The target was a helix-turn-helix domain-containing protein from Treponema.

Target sequence: MSFRENLKDELTFQDMTVKELANKTGISKHTIDHYLTTNGSQPQVELAVRIAKALNVTVEYLVLGKATSELSDQSKNRISTIKKIERLPENDFNFIERIVNNLEK

Starting antibody Fv, with VH and VL each numbered sequentially: VH: QITLKESGPTLVKPTQTLTLTCTVSGFSLTKYEVHWIRQPPGKALEWLGVISDDGVKMYNAAFMSRLTITKDNSKNQVVLTMNNMDPVDTATYYCARGMESSDSAEYWGQGTLVTVSS VL: DIQMTQSPSSLSASVGDRVTITCKASQDVEFFLAWYQQKPGKAPKLLIYDATNRATGVPDRFSGSGYGTDFTFTISSLQPEDIATYFCQQVFFFPLTFGQGTKLEIK

Here is the predicted structure of the unmutated complex.
């Protein structure tokens, strides 16, 4: 989905008007309306950051959407493994740390 | 047929509060935003603020501590209040209606000169 | 705040001349720029919005161009009634700032 569609969906989800977003960001409401109505339009990076912050989302979410924020199966496995390592007793953690340090070189 | 007219005092003493009323005709304040803009004699226009059709307000940060914009949709009136007036605030004050598709000011009042002096 | 710088600050031209005024924004404002005409003792009149669009009832001799930071306002054939001061305004980001103006006189 495009920036336009993602922004529109997020405003609808949060029940936030364009005028409220303009107030929170300092971007004029007709400028925001342009990003909501003109196919292929995107704000400058700094404005995208202001919009994302006002909505409590990431710029990545607004640009690339929900599908891009999903973790791959490989990434999920890595996160899970890191969490297991964090819970290890210190001796076992130190053993894993030595293995990782030797493999990283 | 679309008109805006500024009314209020033309002479204000330093420290006093200025209250200006913009009376509109030919359009609804529930559909269009109204801007306040001023122009000191011989100087550039200064944007003061806007009140939107649903009542959301934006103020120029330089004036925000002493500026209030309100409206009464049923009376077709937009009111500017500016506290603690100073001689540097001497200017012609305008209200103006924004465009439906742009924040540009399409229709302007004739303006009212407000002089701030002892 | 976005600063708007016009040039020249004043100019004098003859009836029939092509007149060009420029406006530079301190930041990228895309196309969100307006041009106004102000005759002495009168309120400003909107001529151009969104950098290139003529407002209703504005004669074809008035045109605007530009995108981003550099904008140009042109009168293709100057008329006697075009004596005025011309202002640009960015309408991209609050506060909606104006240029300092260009005073146009006819010789």
């Amino acid at each position: 989905m495009s920036f336009r569609e993602n922004l529109k969906d997020e405003l609808t989800f949060q029940d936030m008007t364009v005028k409220e977003l303009a107030n929170k960001t300092g971007i004029s409401k007709h400028t925001i309306d342009h990003y909501l109505t003109t196919n292929g339009s995107q704000p400058q990076v700094e404005l995208a950051v202001r919009i994302a912050k006002a909505l409590n989302v990431t710029v990545e979410y607004l640009v690339l959407g929900k599908a891009t924020s999903e973790l791959s199966d490989q990434s999920k496995n890595r996160i899970s493994t890191i969490k297991k390592i964090e819970r290890l007793p210190e001796n076992d953690f130190n053993f894993i740390e030595r293995i990782v340090n030797n493999l990283e070189k | 047929q679309i008109t805006l007219k500024e009314s209020g005092p033309t002479l204000v003493k330093p420290t006093q509060t200025l209250t200006l009323t913009c009376t509109v005709s030919g359009f609804s304040l529930t559909k269009y935003e109204v801007h306040w803009i001023r122009q000191p004699p011989g100087k550039a226009l200064e944007w003061l603020g806007v009140i939107s059709d649903d009542g959301v307000k934006m103020y120029n940060a330089a004036f925000m501590s002493r500026l209030t914009i309100t409206k009464d949709n049923s009376k077709n009136q937009v009111v500017l209040t500016m506290n603690n007036m100073d001689p540097v605030d001497t200017a012609t004050y305008y209200c103006a209606r924004g465009m439906e598709s742009s924040d540009s000011a399409e229709y302007w009042g004739q303006g009212t000169l407000v002089t701030v002096s002892s | 705040d976005i600063q708007m710088t016009q040039s020249p600050s004043s100019l004098s031209a003859s009836v029939g001349d092509r007149v060009t005024i420029t406006c530079k924004a301190s930041q990228d404002v895309e196309f969100f720029l307006a041009w106004y005409q102000q005759k002495p003792g009168k309120a400003p009149k909107l001529l151009i919005y969104d950098a290139t669009n003529r407002a209703t009832g504005v004669p074809d001799r008035f045109s605007g161009s530009g995108y981003g930071t550099d904008f140009t306002f042109t009168i293709s054939s100057l008329q006697p009634e075009d004596i005025a001061t011309y202002f640009c305004q960015q309408v991209f980001f609050f506060p909606l700032t104006f240029g300092q103006g260009t005073k146009l006189e006819i010789k």

Every structure and outcome described here was computed, and none was tested by experiment.

Round 1 made the substitution VH E33D in CDR-H1, with the starting design as the reference. The glutamate only grazed target H30. The shorter acid was predicted to weaken binding and was not kept. The variant could not be placed on the target with confidence, so there were no new contacts to read. Since the charge was unchanged, the reach of the side chain may have mattered.

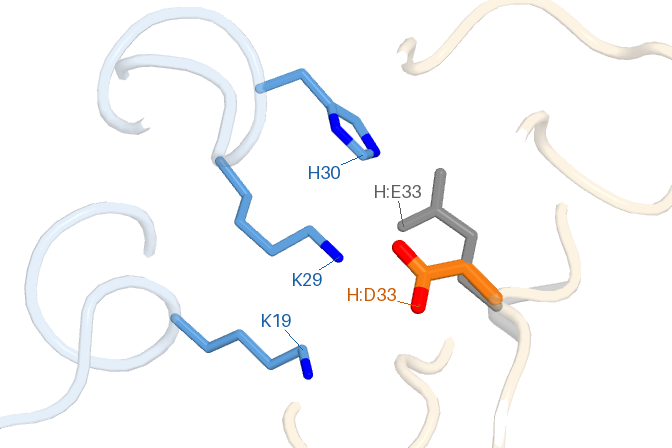
VH E33D near target K19, K29 and H30, with the old side chain in gray, the new one in orange and target residues in blue. The close-ups each come from a single predicted structure, whose polar contacts are dashed; the discussion ignores those that don't recur across predictions.

Round 2 tried VH D54S in CDR-H2, where the aspartate lay against target K19. Predicted affinity was lower, and D54 stayed. No reliable binding geometry emerged, although removing a negative charge beside a lysine was a plausible cause.

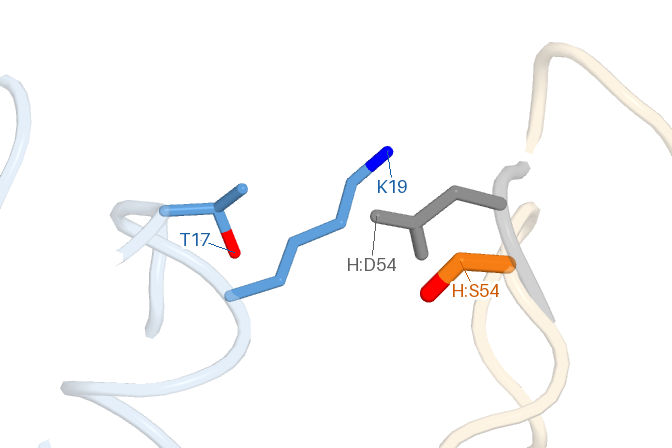
VH D54S, shown with target T17 and K19.

In round 3, VH E33Q replaced the glutamate at the edge of target H30 with an amide of similar size. This variant was predicted to bind more weakly than the reference and was set aside. Its placement was again uncertain. Aspartate had kept the charge and glutamine the length, so the position appeared to need both.

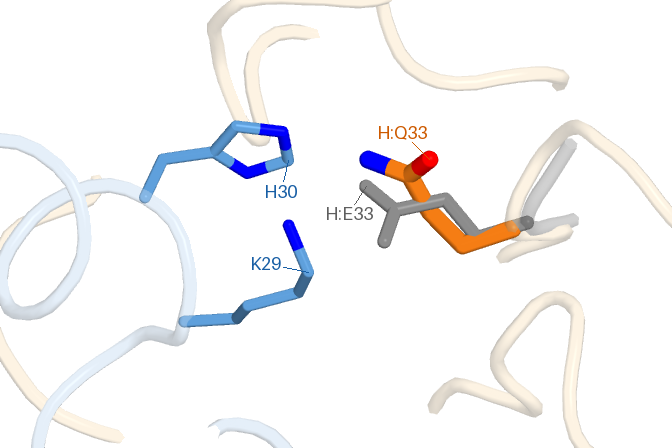
VH E33Q, shown with target K29 and H30.

Round 4 moved to CDR-L3 with VL F93M. The phenylalanine rested on target G26, I27 and R50. The substitution was expected to enhance affinity, and the variant became the reference. Methionine kept only the R50 contact, while the backbone of neighbouring VL F92 gained a hydrogen bond to target S28. VH E100 and D103 lost hydrogen bonds to target H30. A flexible side chain may have let CDR-L3 settle better, but this mix of gains and losses did not clearly explain the result.

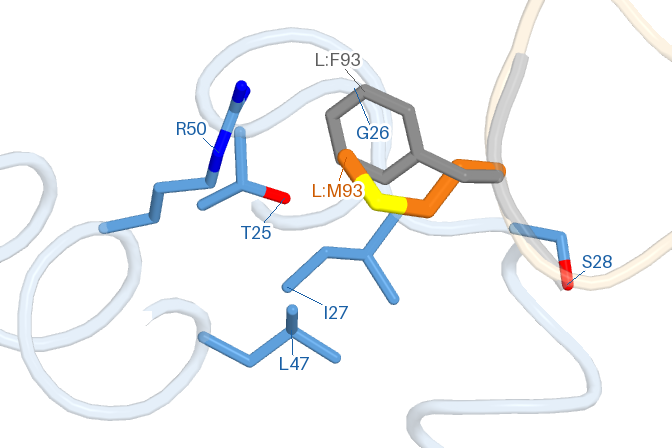
VL F93M among target T25, G26, I27, S28, L47 and R50.

Round 5 tested VL E30L in CDR-L1, where the glutamate lay against target Y35 and hydrogen-bonded to it. Leucine was predicted to be tolerated, with no advantage, so the reference kept E30. The new side chain only brushed target H34 and Y35. VL F32 picked up contact with target H30, and VL D28 bonded to target Q44 through its side chain instead of its backbone. These adjustments may have offset the lost bond to the tyrosine.

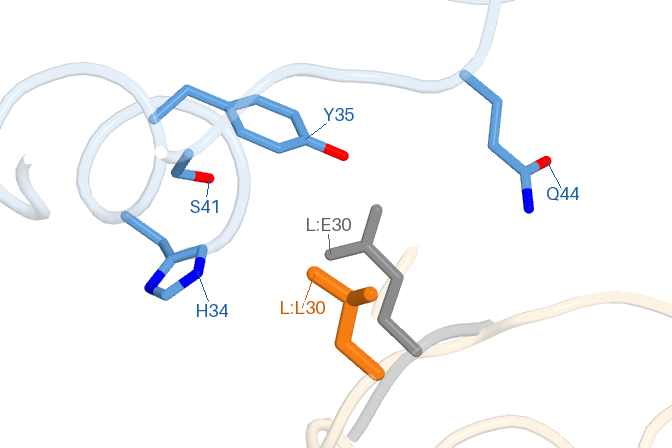
VL E30L, shown with target H34, Y35, S41 and Q44.

Round 6 introduced VL D28Y in the same loop. The aspartate sat against target Q44, and its backbone formed a hydrogen bond to that residue. The change was expected to reduce affinity and was dropped. Tyrosine still touched Q44 but lacked the backbone bond. A new hydrogen bond from VL E30 to target S41 and contact between VL M93 and target L47 apparently did not compensate.

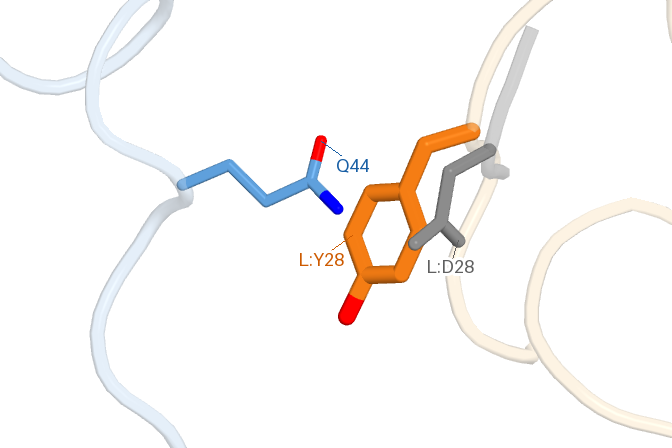
VL D28Y beside target Q44.

In round 7, VH K57H changed a CDR-H2 residue whose backbone hydrogen-bonded to target N23. Predicted affinity was about the same, and the reference stood. Histidine preserved the bond, although VH V56 lost contact with target K19. An interaction made through the main chain probably depended little on which of these side chains was present.

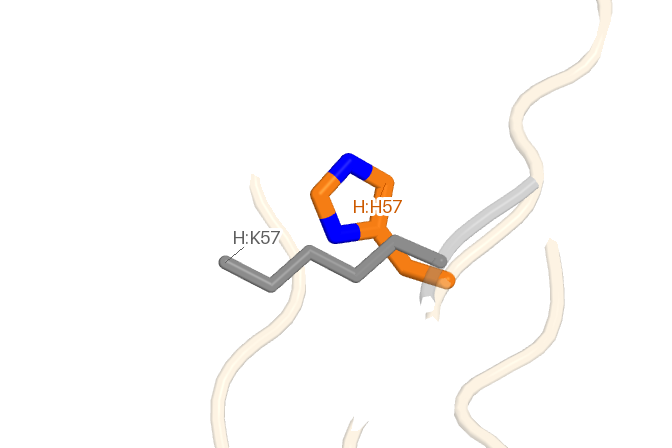
VH K57H, with no target residue near enough to be drawn.

Round 8 tried VL D28L, again replacing the aspartate that touched target Q44 and bonded to it through the backbone. Leucine was predicted to be damaging, so D28 was retained. Contact with Q44 survived without the hydrogen bond, and VL F92 lost a backbone bond to target S28. An aromatic and an aliphatic replacement had both broken the Q44 bond, suggesting that the small, polar aspartate helped hold this part of CDR-L1 in position.

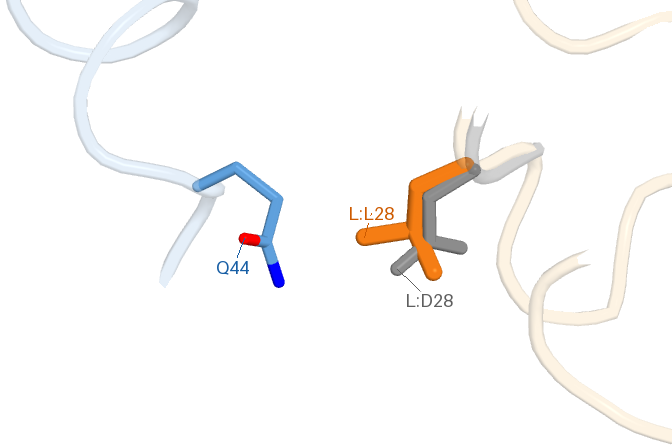
VL D28L beside target Q44.

Round 9 made VL F92I in CDR-L3. The phenylalanine leaned on target T31 and L47, while its backbone hydrogen-bonded to target S28 and T31. The variant was predicted to bind far more tightly and became the reference, now carrying VL F92I and F93M.

Isoleucine kept the packing, the backbone bond to T31 and the main-chain pairing with S28, though not the additional bond to S28. VL E30 gained contact with target Q44 and a hydrogen bond to its backbone. Meanwhile, VH S52 and V56 lost contact with target K19, and VH K57 lost its bond to target N23. The compact, branched side chain may have fitted better between the helical residues T31 and L47, allowing CDR-L1 to approach Q44. The contacts alone did not account for the size of the gain.

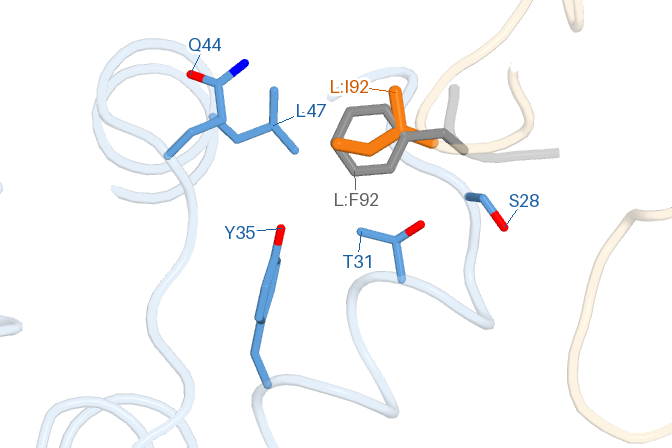
VL F92I among target S28, T31, Y35, Q44 and L47.

Round 10 tested VH S52D in CDR-H2, where the serine no longer had a steady contact with the target. Aspartate was predicted to strengthen binding and was carried into the reference. It formed a salt bridge with target K19. VH D54 lost its packing against that lysine but engaged it through a salt bridge in the new reference. The likely benefit was charge complementarity, with an acidic run from VH D52 to D54 facing the positive side chain.

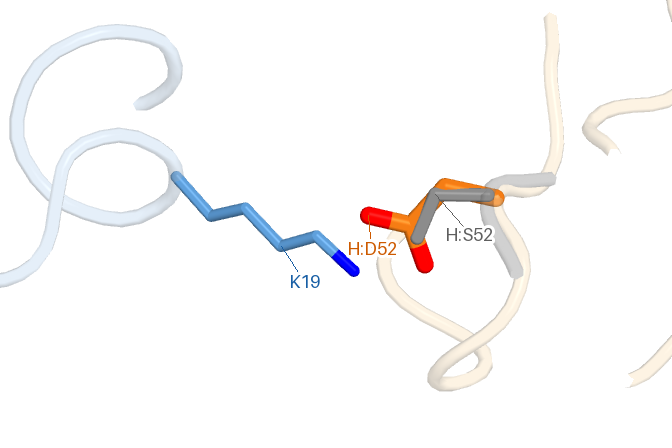
VH S52D beside target K19.

In round 11, VL F94H altered a CDR-L3 residue that lay across target G26, I27 and S28 and made a main-chain hydrogen bond with G26. The substitution was predicted to leave binding essentially unchanged and was not adopted. Histidine kept the bond but lost the packing, which suggested that the backbone pairing mattered more here than the contacts of the ring.

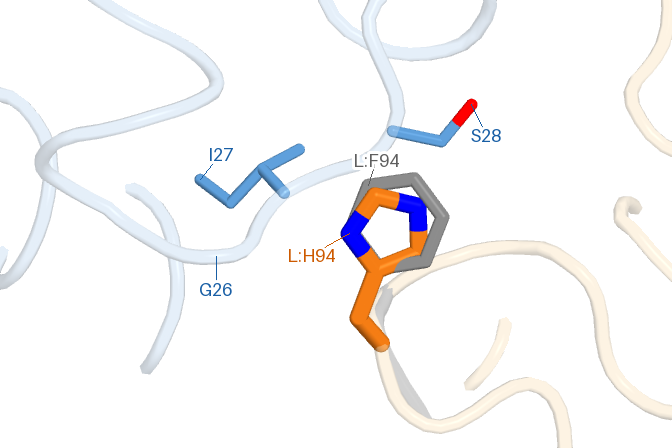
VL F94H, shown with target G26, I27 and S28.

Round 12 tried VH D54R, replacing an aspartate that formed a salt bridge with target K19. Predicted affinity was lower than for the reference, which kept D54. Arginine still lay against the lysine but brought a positive charge close to it, probably exchanging attraction for repulsion. Together with the serine variant, this pointed to a preference for an acid at the position.

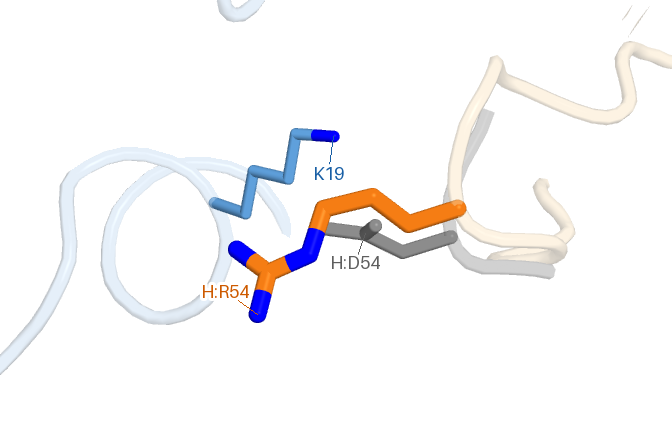
VH D54R beside target K19.

Round 13 made VL Q27V in CDR-L1, where the glutamine had only marginal contact with target Q44 and E46. Valine was predicted to be tolerated, and the reference remained as it was. The new side chain just reached E46. The position seemed too peripheral for either residue to contribute much.

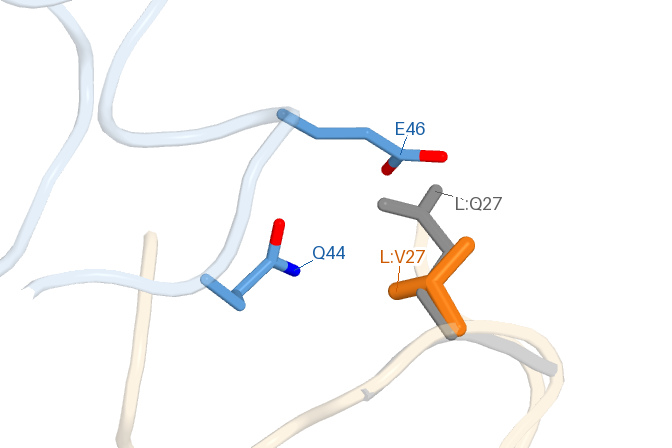
VL Q27V, shown with target Q44 and E46.

Round 14 turned to CDR-H3 with VH S101H. The serine only skimmed target H30. No appreciable change in affinity was expected, and S101 stayed. Histidine made equally slight contact with H30, so its extra bulk apparently found no useful surface.

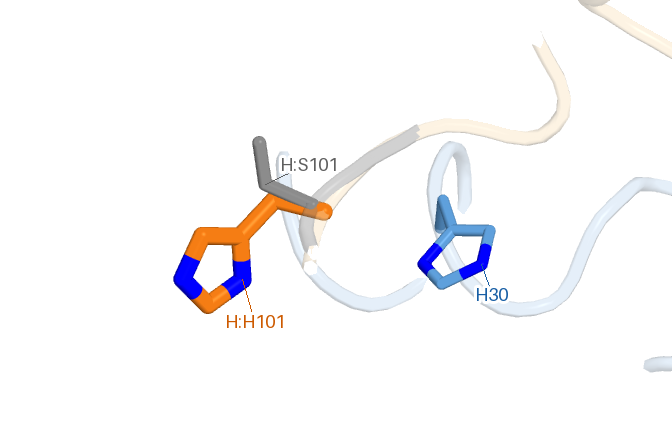
VH S101H near target H30.

Round 15 tested VL F94W, enlarging the ring that covered target G26, I27 and S28. The variant was predicted to bind about as tightly as the reference and was not taken forward. Tryptophan kept the main-chain bond with G26 and rested on target A22, G26 and S28, while VL M93 gained contact with target L47. The similar outcomes for phenylalanine, histidine and tryptophan fitted the idea that their shared backbone bond was the main contribution.

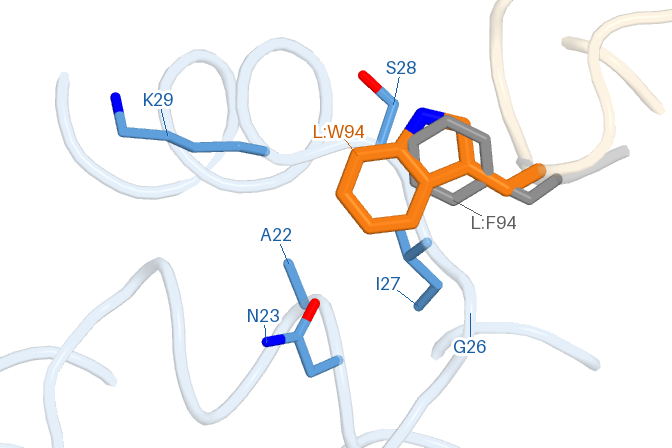
VL F94W among target A22, N23, G26, I27, S28 and K29.

In round 16, VH S101N put an amide in place of the serine on the fringe of target H30. Predicted affinity hardly moved, leaving the reference unchanged. Asparagine also only grazed H30. As with histidine, a different polar group seemed to find no firm partner.

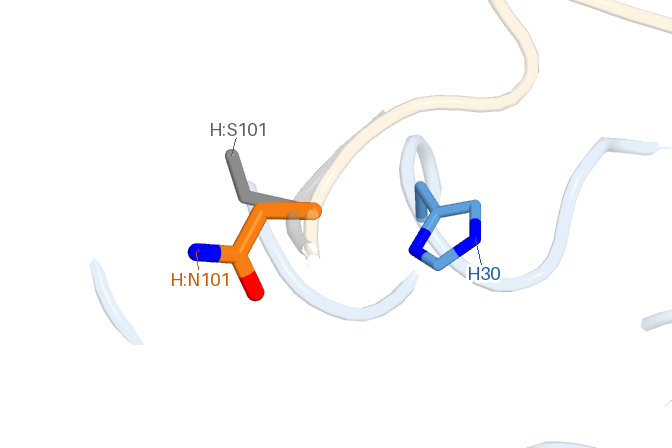
VH S101N near target H30.

Round 17 introduced VL F31Q in CDR-L1, where the phenylalanine lay against target H34. The substitution was predicted to be neutral, and F31 was retained. Glutamine hydrogen-bonded to H34 instead of packing against it. A histidine offers both a ring face and polar nitrogens, so one kind of interaction may simply have stood in for the other.

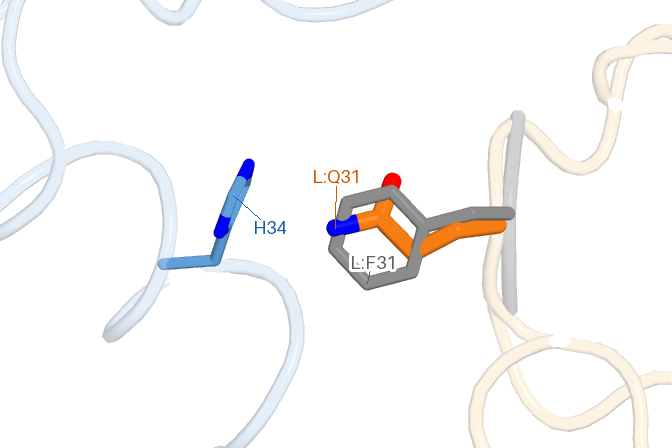
VL F31Q beside target H34.

Round 18 tried VH E100L in CDR-H3, where the glutamate made only faint contact with target H30. Leucine was expected neither to enhance nor to reduce affinity and was not kept. Its backbone formed a hydrogen bond to H30. Such a bond had disappeared in round 4 while predicted affinity rose, so it probably carried little weight.

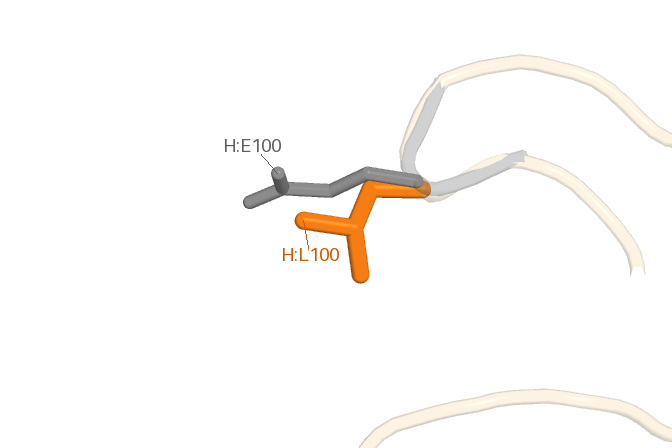
VH E100L, with no target residue within drawing range.

The best design of the series was the reference from round 10, which combined VH S52D with VL F92I and F93M. It was predicted to bind far more tightly than the starting design, and its interface was modelled with confidence.

Its sequence: VH: QITLKESGPTLVKPTQTLTLTCTVSGFSLTKYEVHWIRQPPGKALEWLGVIDDDGVKMYNAAFMSRLTITKDNSKNQVVLTMNNMDPVDTATYYCARGMESSDSAEYWGQGTLVTVSS VL: DIQMTQSPSSLSASVGDRVTITCKASQDVEFFLAWYQQKPGKAPKLLIYDATNRATGVPDRFSGSGYGTDFTFTISSLQPEDIATYFCQQVIMFPLTFGQGTKLEIK

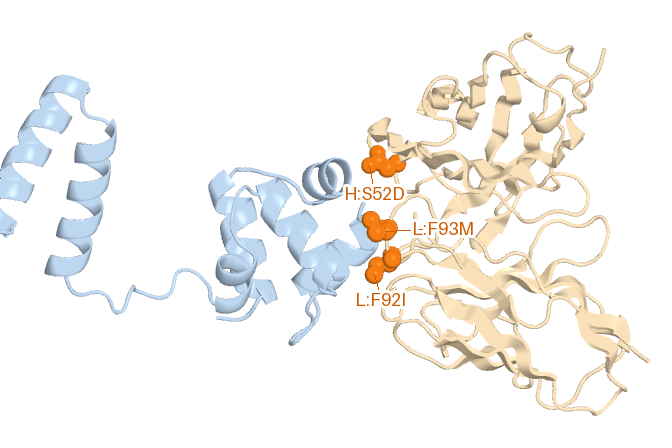
The whole final complex, with the target in pale blue, the binder in pale orange and the side chains that differ from the start as orange spheres.

Overall, the predictions favored a binder that laid CDR-L3 along the target loop from G26 to S28, with main-chain hydrogen bonds from VL positions 92 and 94. The largest predicted gain came from a compact, branched hydrophobic residue at VL 92, where isoleucine met target T31 and L47. At VL 93, flexible methionine against target R50 was also preferred to phenylalanine. VL 94 accepted each of the aromatic side chains tried.

Around target K19, the predictions favored negative charge, supplied by VH D52, D53 and D54. They also favored glutamate at VH 33, which hydrogen-bonded to target H30 in the best design, and aspartate at VL 28, with its backbone bond to target Q44. The interface further included VH M58 on target N23, VH D103 on target S28 and H30, and VL F32 on target T31 and H34. These residues, like VH D53, were never varied, so their preferences remained open.

The substitutions tried at VL 27, 30 and 31 and at VH 57, 100 and 101 made little predicted difference. The choices to avoid, according to the predictions, were phenylalanine at VL 92 or 93, a larger hydrophobic residue at VL 28, a shortened or uncharged side chain at VH 33, and loss or reversal of the negative charge facing target K19.